# Swapping side chains on a minibinder for Salsuginibacillus B0H94_103155

The target was the putative regulatory protein B0H94_103155 from Salsuginibacillus, or possibly one domain of it.

Target sequence: MNEKPINLGFGNMMPPGRIVSIVNSDSAPTKRLIQEARDRKMLIDVTNGRKTRSIILADSDHVILSAIQPETVAQRLHTTDEEE

Starting binder: SIREIIDLMRELVRRGDMSRSTRMVLEILESMVEAGDSQAPVAARQFLRFLLRFERRRREEEEEQ

Here is the predicted structure of the unmutated complex.
């Protein structure tokens, strides 16, 4: 396969090319991003009830909440690029 | 430097006529850098990779017209 999806938690797979950005949940400016996505009904919560650690913006303008650390999501993107 | 990367991202967002959410991500990254957030380089590199792919695709579409 020339494209490998990455796991955002609990089997929620996403193609790596669809990811715009990965930001941590502890950043103070992120609450506005989350609230606006919620108001637009474009917030996707895949934390399965766990603490949100990553906020992921998709190229569809959806905002995804994941319980996986931002560094881990980024490493999974890097592993996909290497594929070796 | 991270500042140079931020300046490039700002230009790419401007040229690409990006969504409101994408422009908010730029603002978030700028705030992270100002606060010394250790995750700023990770977030910035992924964002820059996306912006460069977006700019390349946009230019290719213009050349087809």
């Amino acid at each position: 396969m020339n494209e490998k999806p990455i796991n955002l938690g609990f089997g929620n797979m996403m193609p790596p090319g669809r990811i715009v950005s990965i930001v941590n949940s502890d950043s103070a400016p992120t609450k506005r991003l989350i609230q606006e996505a919620r108001d637009r009904k474009m917030l996707i919560d895949v934390t399965n009830g766990r603490k949100t650690r990553s906020i992921i913006l998709a190229d569809s303008d959806h905002v995804i909440l994941s319980a996986i650390q931002p560094e881990t999501v980024a490493q999974r993107l890097h592993t996909t690029d290497e594929e070796e | 430097s991270i500042r140079e990367i931020i300046d490039l991202m700002r230009e790419l967002v401007r040229r690409g006529d990006m969504s409101r959410s994408t422009r908010m991500v730029l603002e978030i990254l700028e705030s992270m850098v100002e606060a010394g957030d250790s995750q700023a380089p990770v977030a910035a590199r992924q964002f820059l990779r996306f912006l460069l792919r977006f700019e390349r695709r946009r230019r290719e579409e213009e050349e087809e017209q």

Every structure and binding outcome described here was predicted by computation, not measured.

## Round 1: S31D and Q39F

Binder S31 grazed target P29, while Q39, on helix 3, lay against target N24 and hydrogen-bonded to E71. Against the target, the S31D/Q39F variant was predicted to outperform the starting design, and it became the incumbent.

D31 only brushed target S27, but F39 settled against I22, P70, E71 and A74. Covering this largely nonpolar patch probably outweighed the lost hydrogen bond, although neither swap was tested alone.

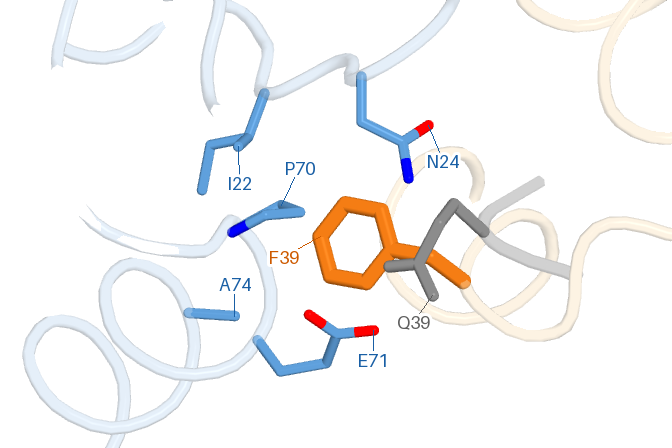
Q39F beside target I22, N24, P70, E71 and A74, with the old side chain gray, the new one orange and target residues blue. Each close-up shows one of several predicted models, with close polar atoms joined by dashes; the discussion ignores those that don't recur across predictions.

## Round 2: R20I and F50Y

Binder R20 formed a salt bridge with target E36, and F50 rested on target V20. Together, the swaps appeared inconsequential for predicted binding, so the incumbent stayed.

I20 gave up the bridge, while Y50 kept target V20 and reached D59. Either the changes offset each other or neither mattered much.

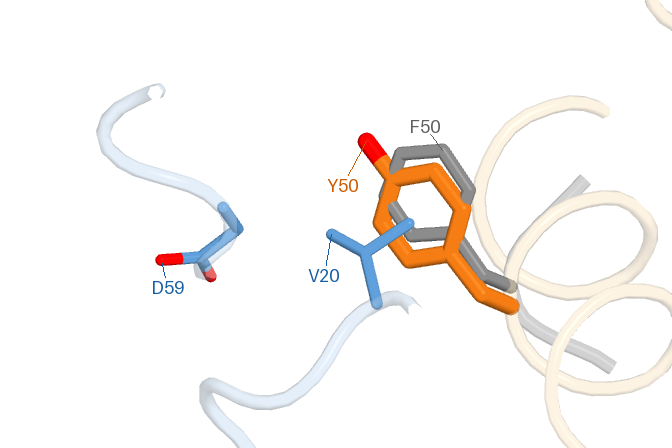
F50Y with target V20 and D59.

## Round 3: S21Y and F47P

Binder S21 touched target L57 and hydrogen-bonded to D61, and F47 leaned on target V20. Carrying S21Y and F47P, the binder was expected to attach far less firmly, and both were dropped.

No reliable pose emerged. Tyrosine may have been too bulky for the serine's space, and a proline in mid-helix, lacking a backbone NH to hydrogen-bond, could have disrupted helix 3.

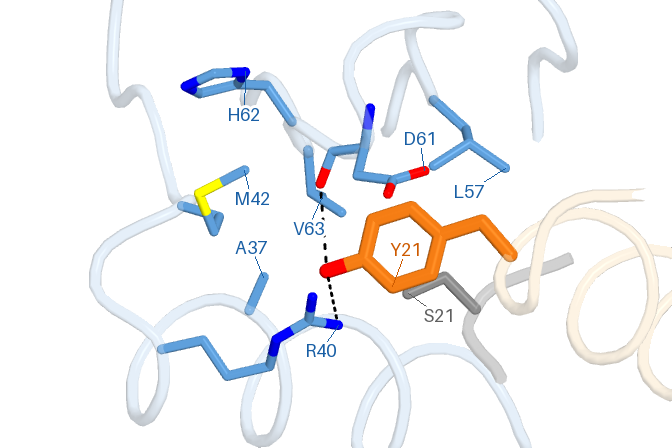
S21Y among target residues including R40, L57 and D61.

## Round 4: D37M and F47A

Binder D37, in a loop, hydrogen-bonded to target N24, while F47 covered target V20. Incorporating D37M and F47A sharply reduced predicted affinity, leaving the incumbent in place.

The complex could not be modelled with confidence. Methionine could not reproduce the aspartate's hydrogen bond, and alanine offered little nonpolar bulk, so either swap might have been responsible.

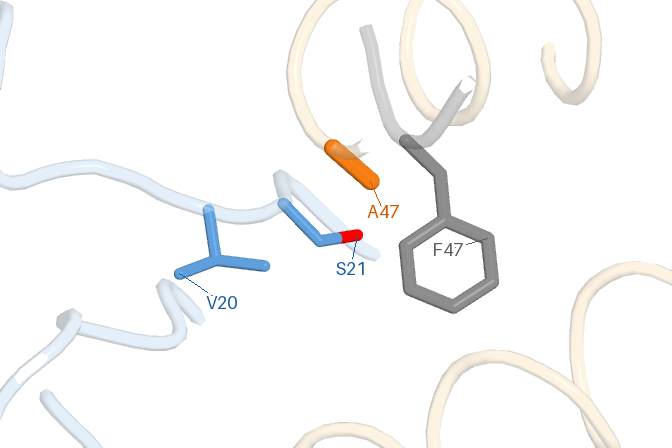
F47A near target V20 and S21.

## Round 5: R20K and F47I

Here the swaps replaced binder R20, paired with target E36, and F47, seated on target V20. The R20K/F47I mutant was expected to bind less avidly than the incumbent and was set aside.

K20 kept the charge but scarcely reached target E36. I47 met target S21 instead of V20, and binder V25 lost its contact with that serine. Since round 2 had tolerated losing the bridge, a poor fit of the β-branched isoleucine seemed the likelier cause.

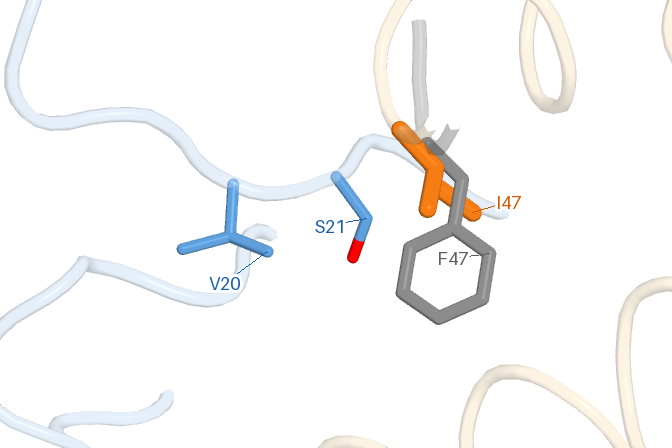
F47I near target V20 and S21.

## Round 6: S21P, I28V, V42T and R49P

Binder S21 contacted target L57 and D61, and I28 nestled among target V23, P29, T30 and L33. Binder V42 skimmed target A74, and R49 paired with target D81. Against the target, this variant performed far worse than the incumbent in the prediction and was discarded.

Without a dependable pose, blame was hard to assign. R49P was a natural suspect, since it removed a salt bridge and put proline deep within helix 3. Position 21 lay in the first turn of helix 2, where proline is usually easier to accommodate.

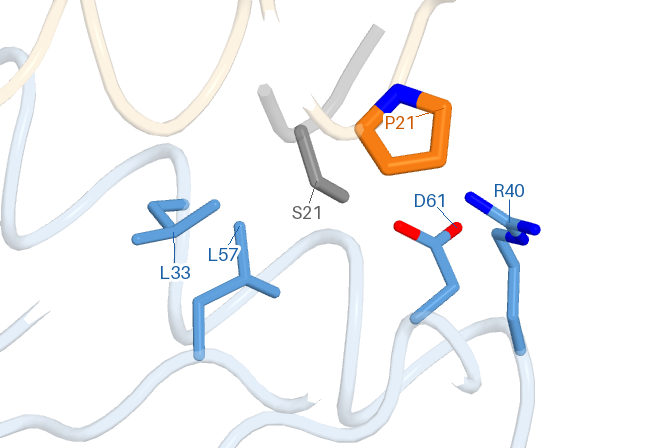
S21P near target L33, R40, L57 and D61, with the variant laid onto the earlier design's pose.

## Round 7: A43V, F47Y, F50I and R53V

Along helix 3, binder A43 grazed target I22, F47 and F50 shared target V20, and R53 hydrogen-bonded to the backbone of target G17. The set appeared highly detrimental to predicted binding and was not kept.

The binding mode was left uncertain. The new valines and isoleucine, all β-branched, may have strained the helix, and tyrosine brought a hydroxyl to a nonpolar contact.

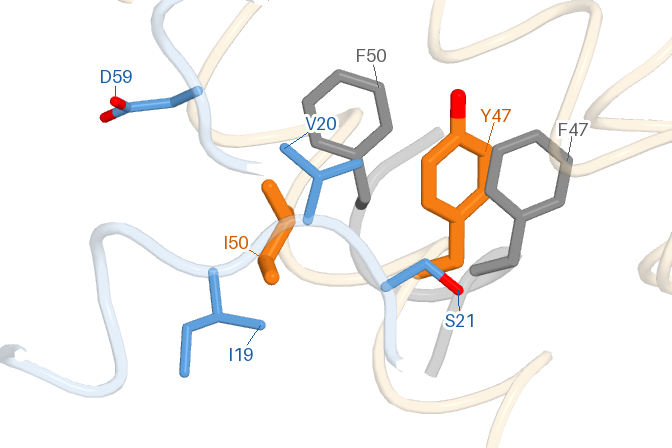
F50I and F47Y by target I19, V20, S21 and D59.

## Round 8: E27S, L29F and A43R

Binder E27 touched target P29 and formed a salt bridge with R32. Binder L29 and A43 lightly touched target V23 and I22, respectively. Carrying these swaps, the binder was predicted to attach much less firmly, so the incumbent remained.

No trustworthy pose was found. Serine could not supply the salt bridge, and the larger phenylalanine and arginine may have crowded the target's strand. A light contact does not guarantee spare room.

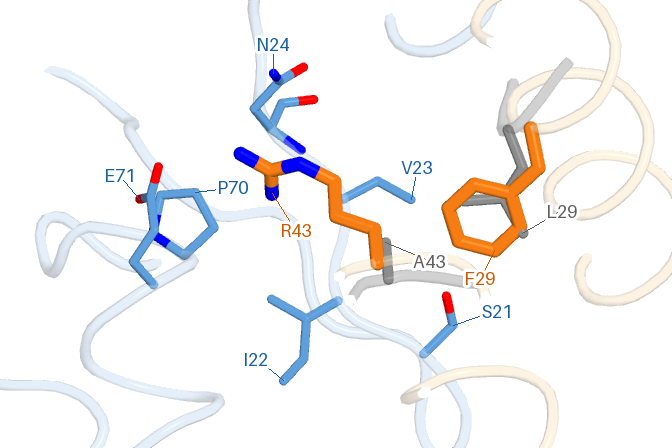
A43R and L29F near target S21, I22, V23, N24, P70 and E71.

## Round 9: F39A and R53K

Binder F39 covered target I22, P70, E71 and A74, and R53 bonded to the target's G17 backbone. Incorporating F39A and R53K lowered computed affinity, and neither was retained.

A39 held on to target P70 alone, and K53 lost its hydrogen bond. Together with round 1, this suggested that a large ring suited position 39, though R53K may have shared the cost.

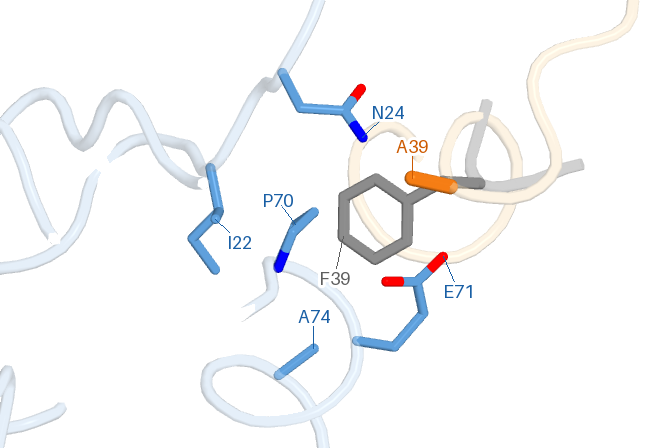
F39A facing target I22, N24, P70, E71 and A74.

## Round 10: V42L and R49K

Binder V42 just reached target A74, while R49 made a salt bridge with target D81. The V42L/R49K mutant was expected to bind about as avidly as the incumbent, which was kept.

K49 preserved the bridge, so either positive side chain seemed adequate. L42 sat more fully on target A74, with no evident benefit.

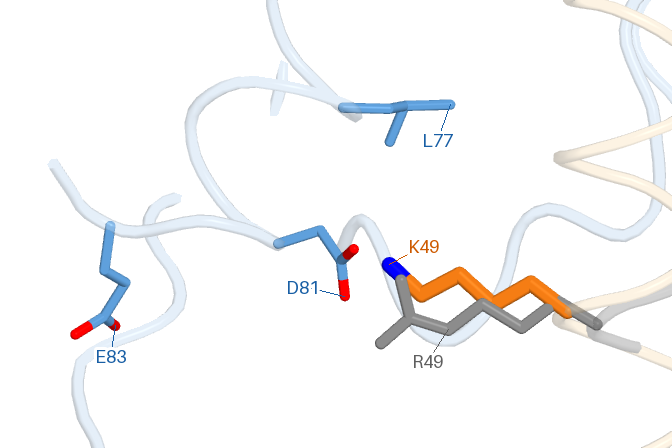
R49K with target L77, D81 and E83.

## Round 11: M24V and V25S

On helix 2, binder M24 stretched across target R32, L33 and E36, and V25 lay on target S21 and L57. Against the target, the M24V/V25S variant was predicted to fare far worse than the incumbent and was rejected.

The binder shifted position. V24 only skimmed target L33 and L57, while S25 hydrogen-bonded to target S21. Binder S19, R20 and I28 lost their links to target D61, E36 and P29, respectively. New polar contacts apparently could not replace the nonpolar bulk that seated this helix.

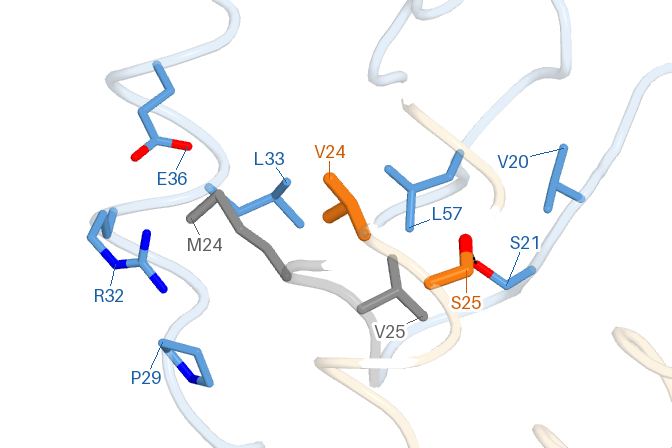
M24V and V25S among target V20, S21, R32, L33, E36 and L57.

## Round 12: E4D, S21P and P41R

Binder E4 and P41 had no lasting target contacts, whereas S21 touched target L57 and hydrogen-bonded to D61. The combination appeared beneficial to predicted binding and became the incumbent.

P21 fitted against target L57 and D61 without the hydrogen bond, and D4 and R41 made no steady contact. Proline may have stiffened the start of helix 2, or removing P41 may have steadied helix 3. Evidently S21P had not been enough by itself to explain round 6.

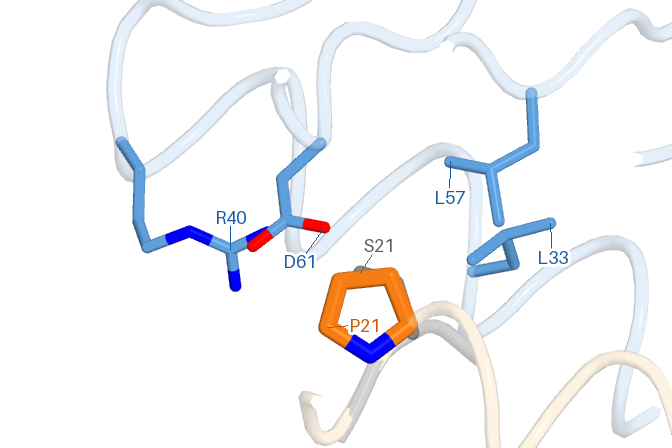
S21P near target L33, R40, L57 and D61.

## Round 13: D31T, Q46L, F50M and R53H

Binder D31 brushed target S27 and P29, and F50 rested on target V20. Binder Q46 touched target L77 and hydrogen-bonded to the I19 backbone, as R53 did to the target's G17 backbone. Carrying these swaps, the binder was modelled as attaching less firmly, and the incumbent stood.

T31 met target A28 and P29, L46 met S21, I22 and L77, and M50 stayed on V20. However, both backbone hydrogen bonds vanished, as did binder R20's salt bridge. Those losses, or the missing ring at position 50, may have outweighed the added packing.

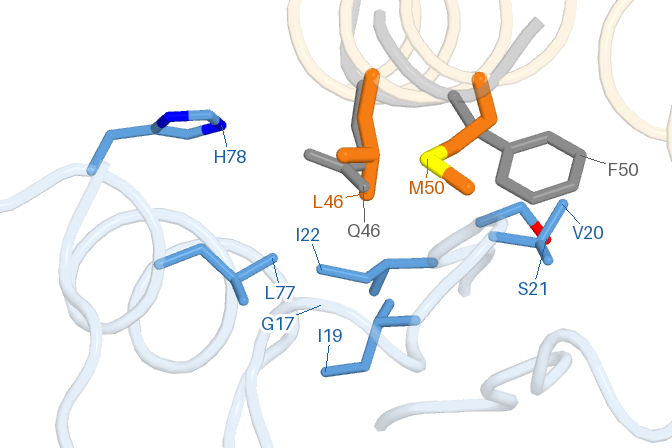
Q46L and F50M near target I19, V20, S21, I22 and L77.

## Round 14: T22V, V25L, Q46L and F47L

Binder T22 grazed target V20, L57 and D61, and V25 lay on target S21 and L57. Binder Q46 contacted target L77 and the I19 backbone, while F47 sat on target V20. Incorporating all four swaps boosted predicted affinity, making this the incumbent.

L25 spread over target V20, S21, V23 and L57, and L46 lay against S21, I22 and L77. V22 and L47 touched the target only lightly, while binder A43 gained a backbone hydrogen bond to target S21. The leucines probably fitted the strand as a group, with L25 taking over V20 from F47. Q46L had now appeared in both a setback and a gain, so its own effect remained unclear.

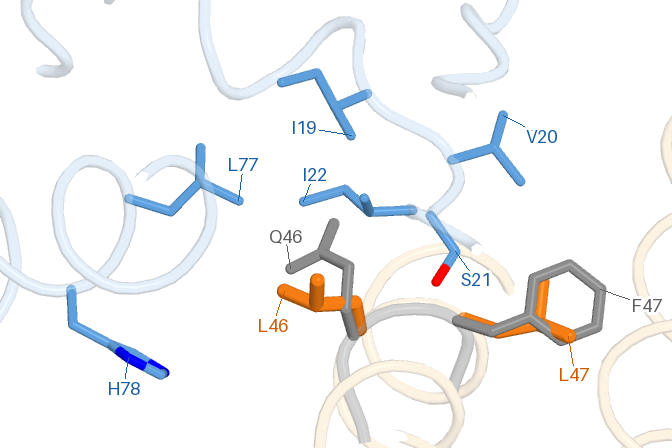
Q46L and F47L along target I19, V20, S21, I22 and L77.

## Round 15: I28V and E61A

Binder I28 sat among target V23, P29, T30 and L33, whereas E61 had no stable target contact. The I28V/E61A mutant was expected to bind much as the incumbent did and was not adopted.

V28 kept the same partners, and A61 made no steady contact. The site seemed to tolerate one less carbon.

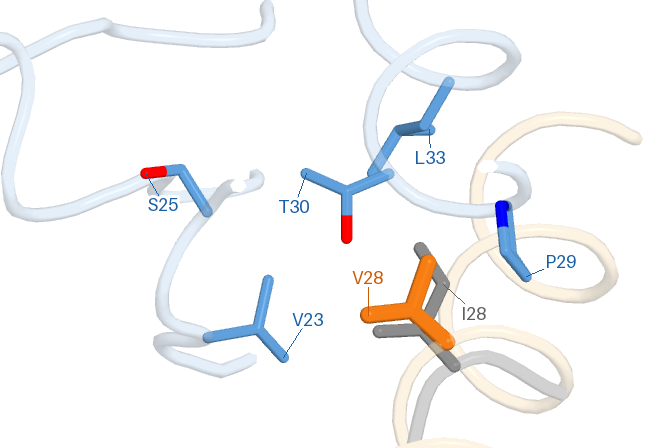
I28V among target V23, S25, P29, T30 and L33.

## Round 16: L25R, D37Q and L47R

Binder L25 covered target V20, S21, V23 and L57. Binder D37 skimmed target N24, and L47 skimmed target V20 and S21. Against the target, this variant's predicted performance fell far below the incumbent's, and it was dropped.

No credible pose was obtained. The arginines would have placed long, charged side chains against a mostly nonpolar surface, a likely cause, though D37Q could also have contributed.

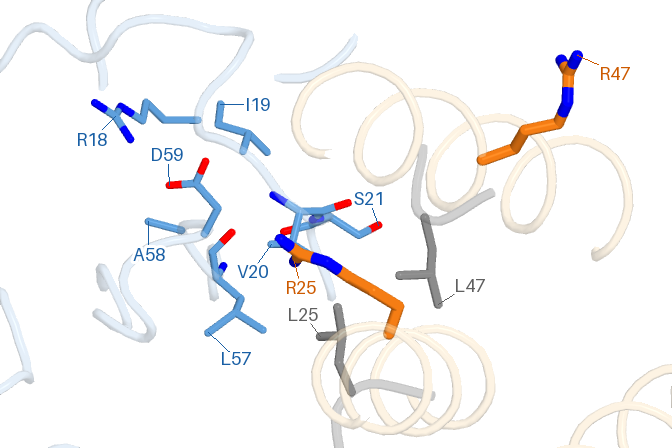
L25R and L47R near target V20, S21 and L57, with the variant laid onto the earlier design's pose.

## Round 17: R20Y, P21L, L47Y and F50Y

Binder R20 paired with target E36 while lying near the like-charged R32, and P21 rested on target L57 and D61. Binder L47 brushed target V20 and S21, and F50 touched target V20 and D59. The swaps appeared severely detrimental to predicted binding, so none was kept.

The binder could not be placed reliably. F50Y had been tolerated in round 2, whereas a large residue at 21 and tyrosine at 47 had each featured in an earlier steep decline. Crowding at those positions was therefore plausible.

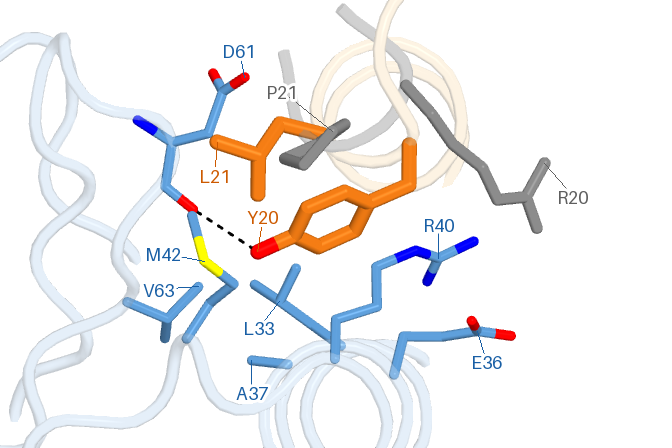
R20Y and P21L near target L33, E36, R40 and D61.

## Round 18: D7A and I28V

Binder D7, on helix 1, made no persistent target contact, and I28 touched target V23, P29, T30 and L33. Carrying D7A and I28V, the binder was predicted to attach about as firmly as before, and the incumbent stayed.

A7 made no steady contact either. V28 lost target L33 but kept its other partners, again suggesting that valine sufficed without offering an advantage.

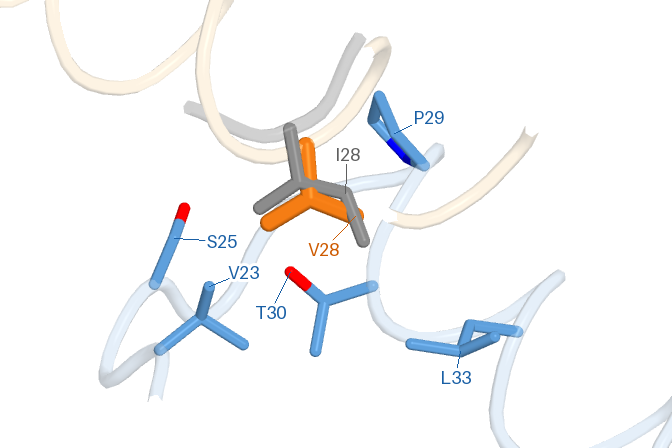
I28V beside target V23, S25, P29, T30 and L33.

## The final design

The best design came from round 14 and carried E4D, S21P, T22V, V25L, S31D, Q39F, P41R, Q46L and F47L. It was predicted to bind far better than the start, with a confidently modelled interface.

Final binder: SIRDIIDLMRELVRRGDMSRPVRMLLEILEDMVEAGDSFARVAARLLLRFLLRFERRRREEEEEQ

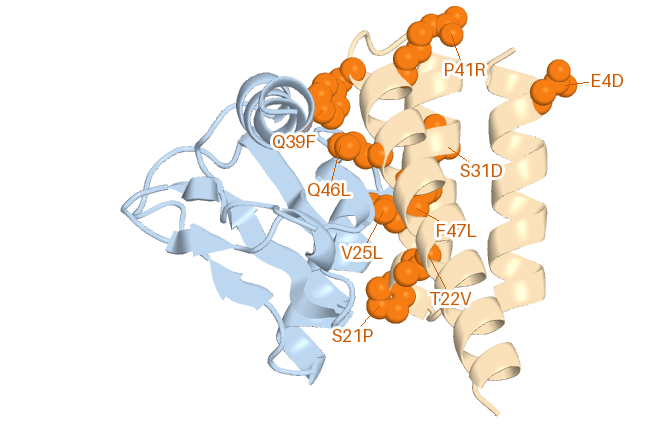
The whole final complex, with the target pale blue, the binder pale orange and side chains that differ from the start as orange spheres.

## What this target wants

The predictions favored nonpolar coverage of the target's V20–V23 strand and its surroundings by binder helices 2 and 3, though grouped swaps left each preference an inference. On helix 2, that meant a long side chain at 24 against target R32, L33 and E36, leucine at 25 over the strand and L57, and isoleucine or valine at 28. On helix 3, it meant phenylalanine at 39 over target I22, P70 and A74, leucines at 46 and 47 alongside L25, and an aromatic ring at 50 on target V20.

Compact residues suited binder positions 21 (proline or serine) and 43 (alanine). Around the edge, the best design kept binder S19 bonded to target D61, E27 paired with target R32, and R20 paired with target E36, although that last bridge seemed dispensable in one variant.

The predictions disfavored variants that put proline in the middle of helix 3, added bulk at 21 or 43, shrank 24, 25 or 39, or brought charged or polar groups to 25 or 47.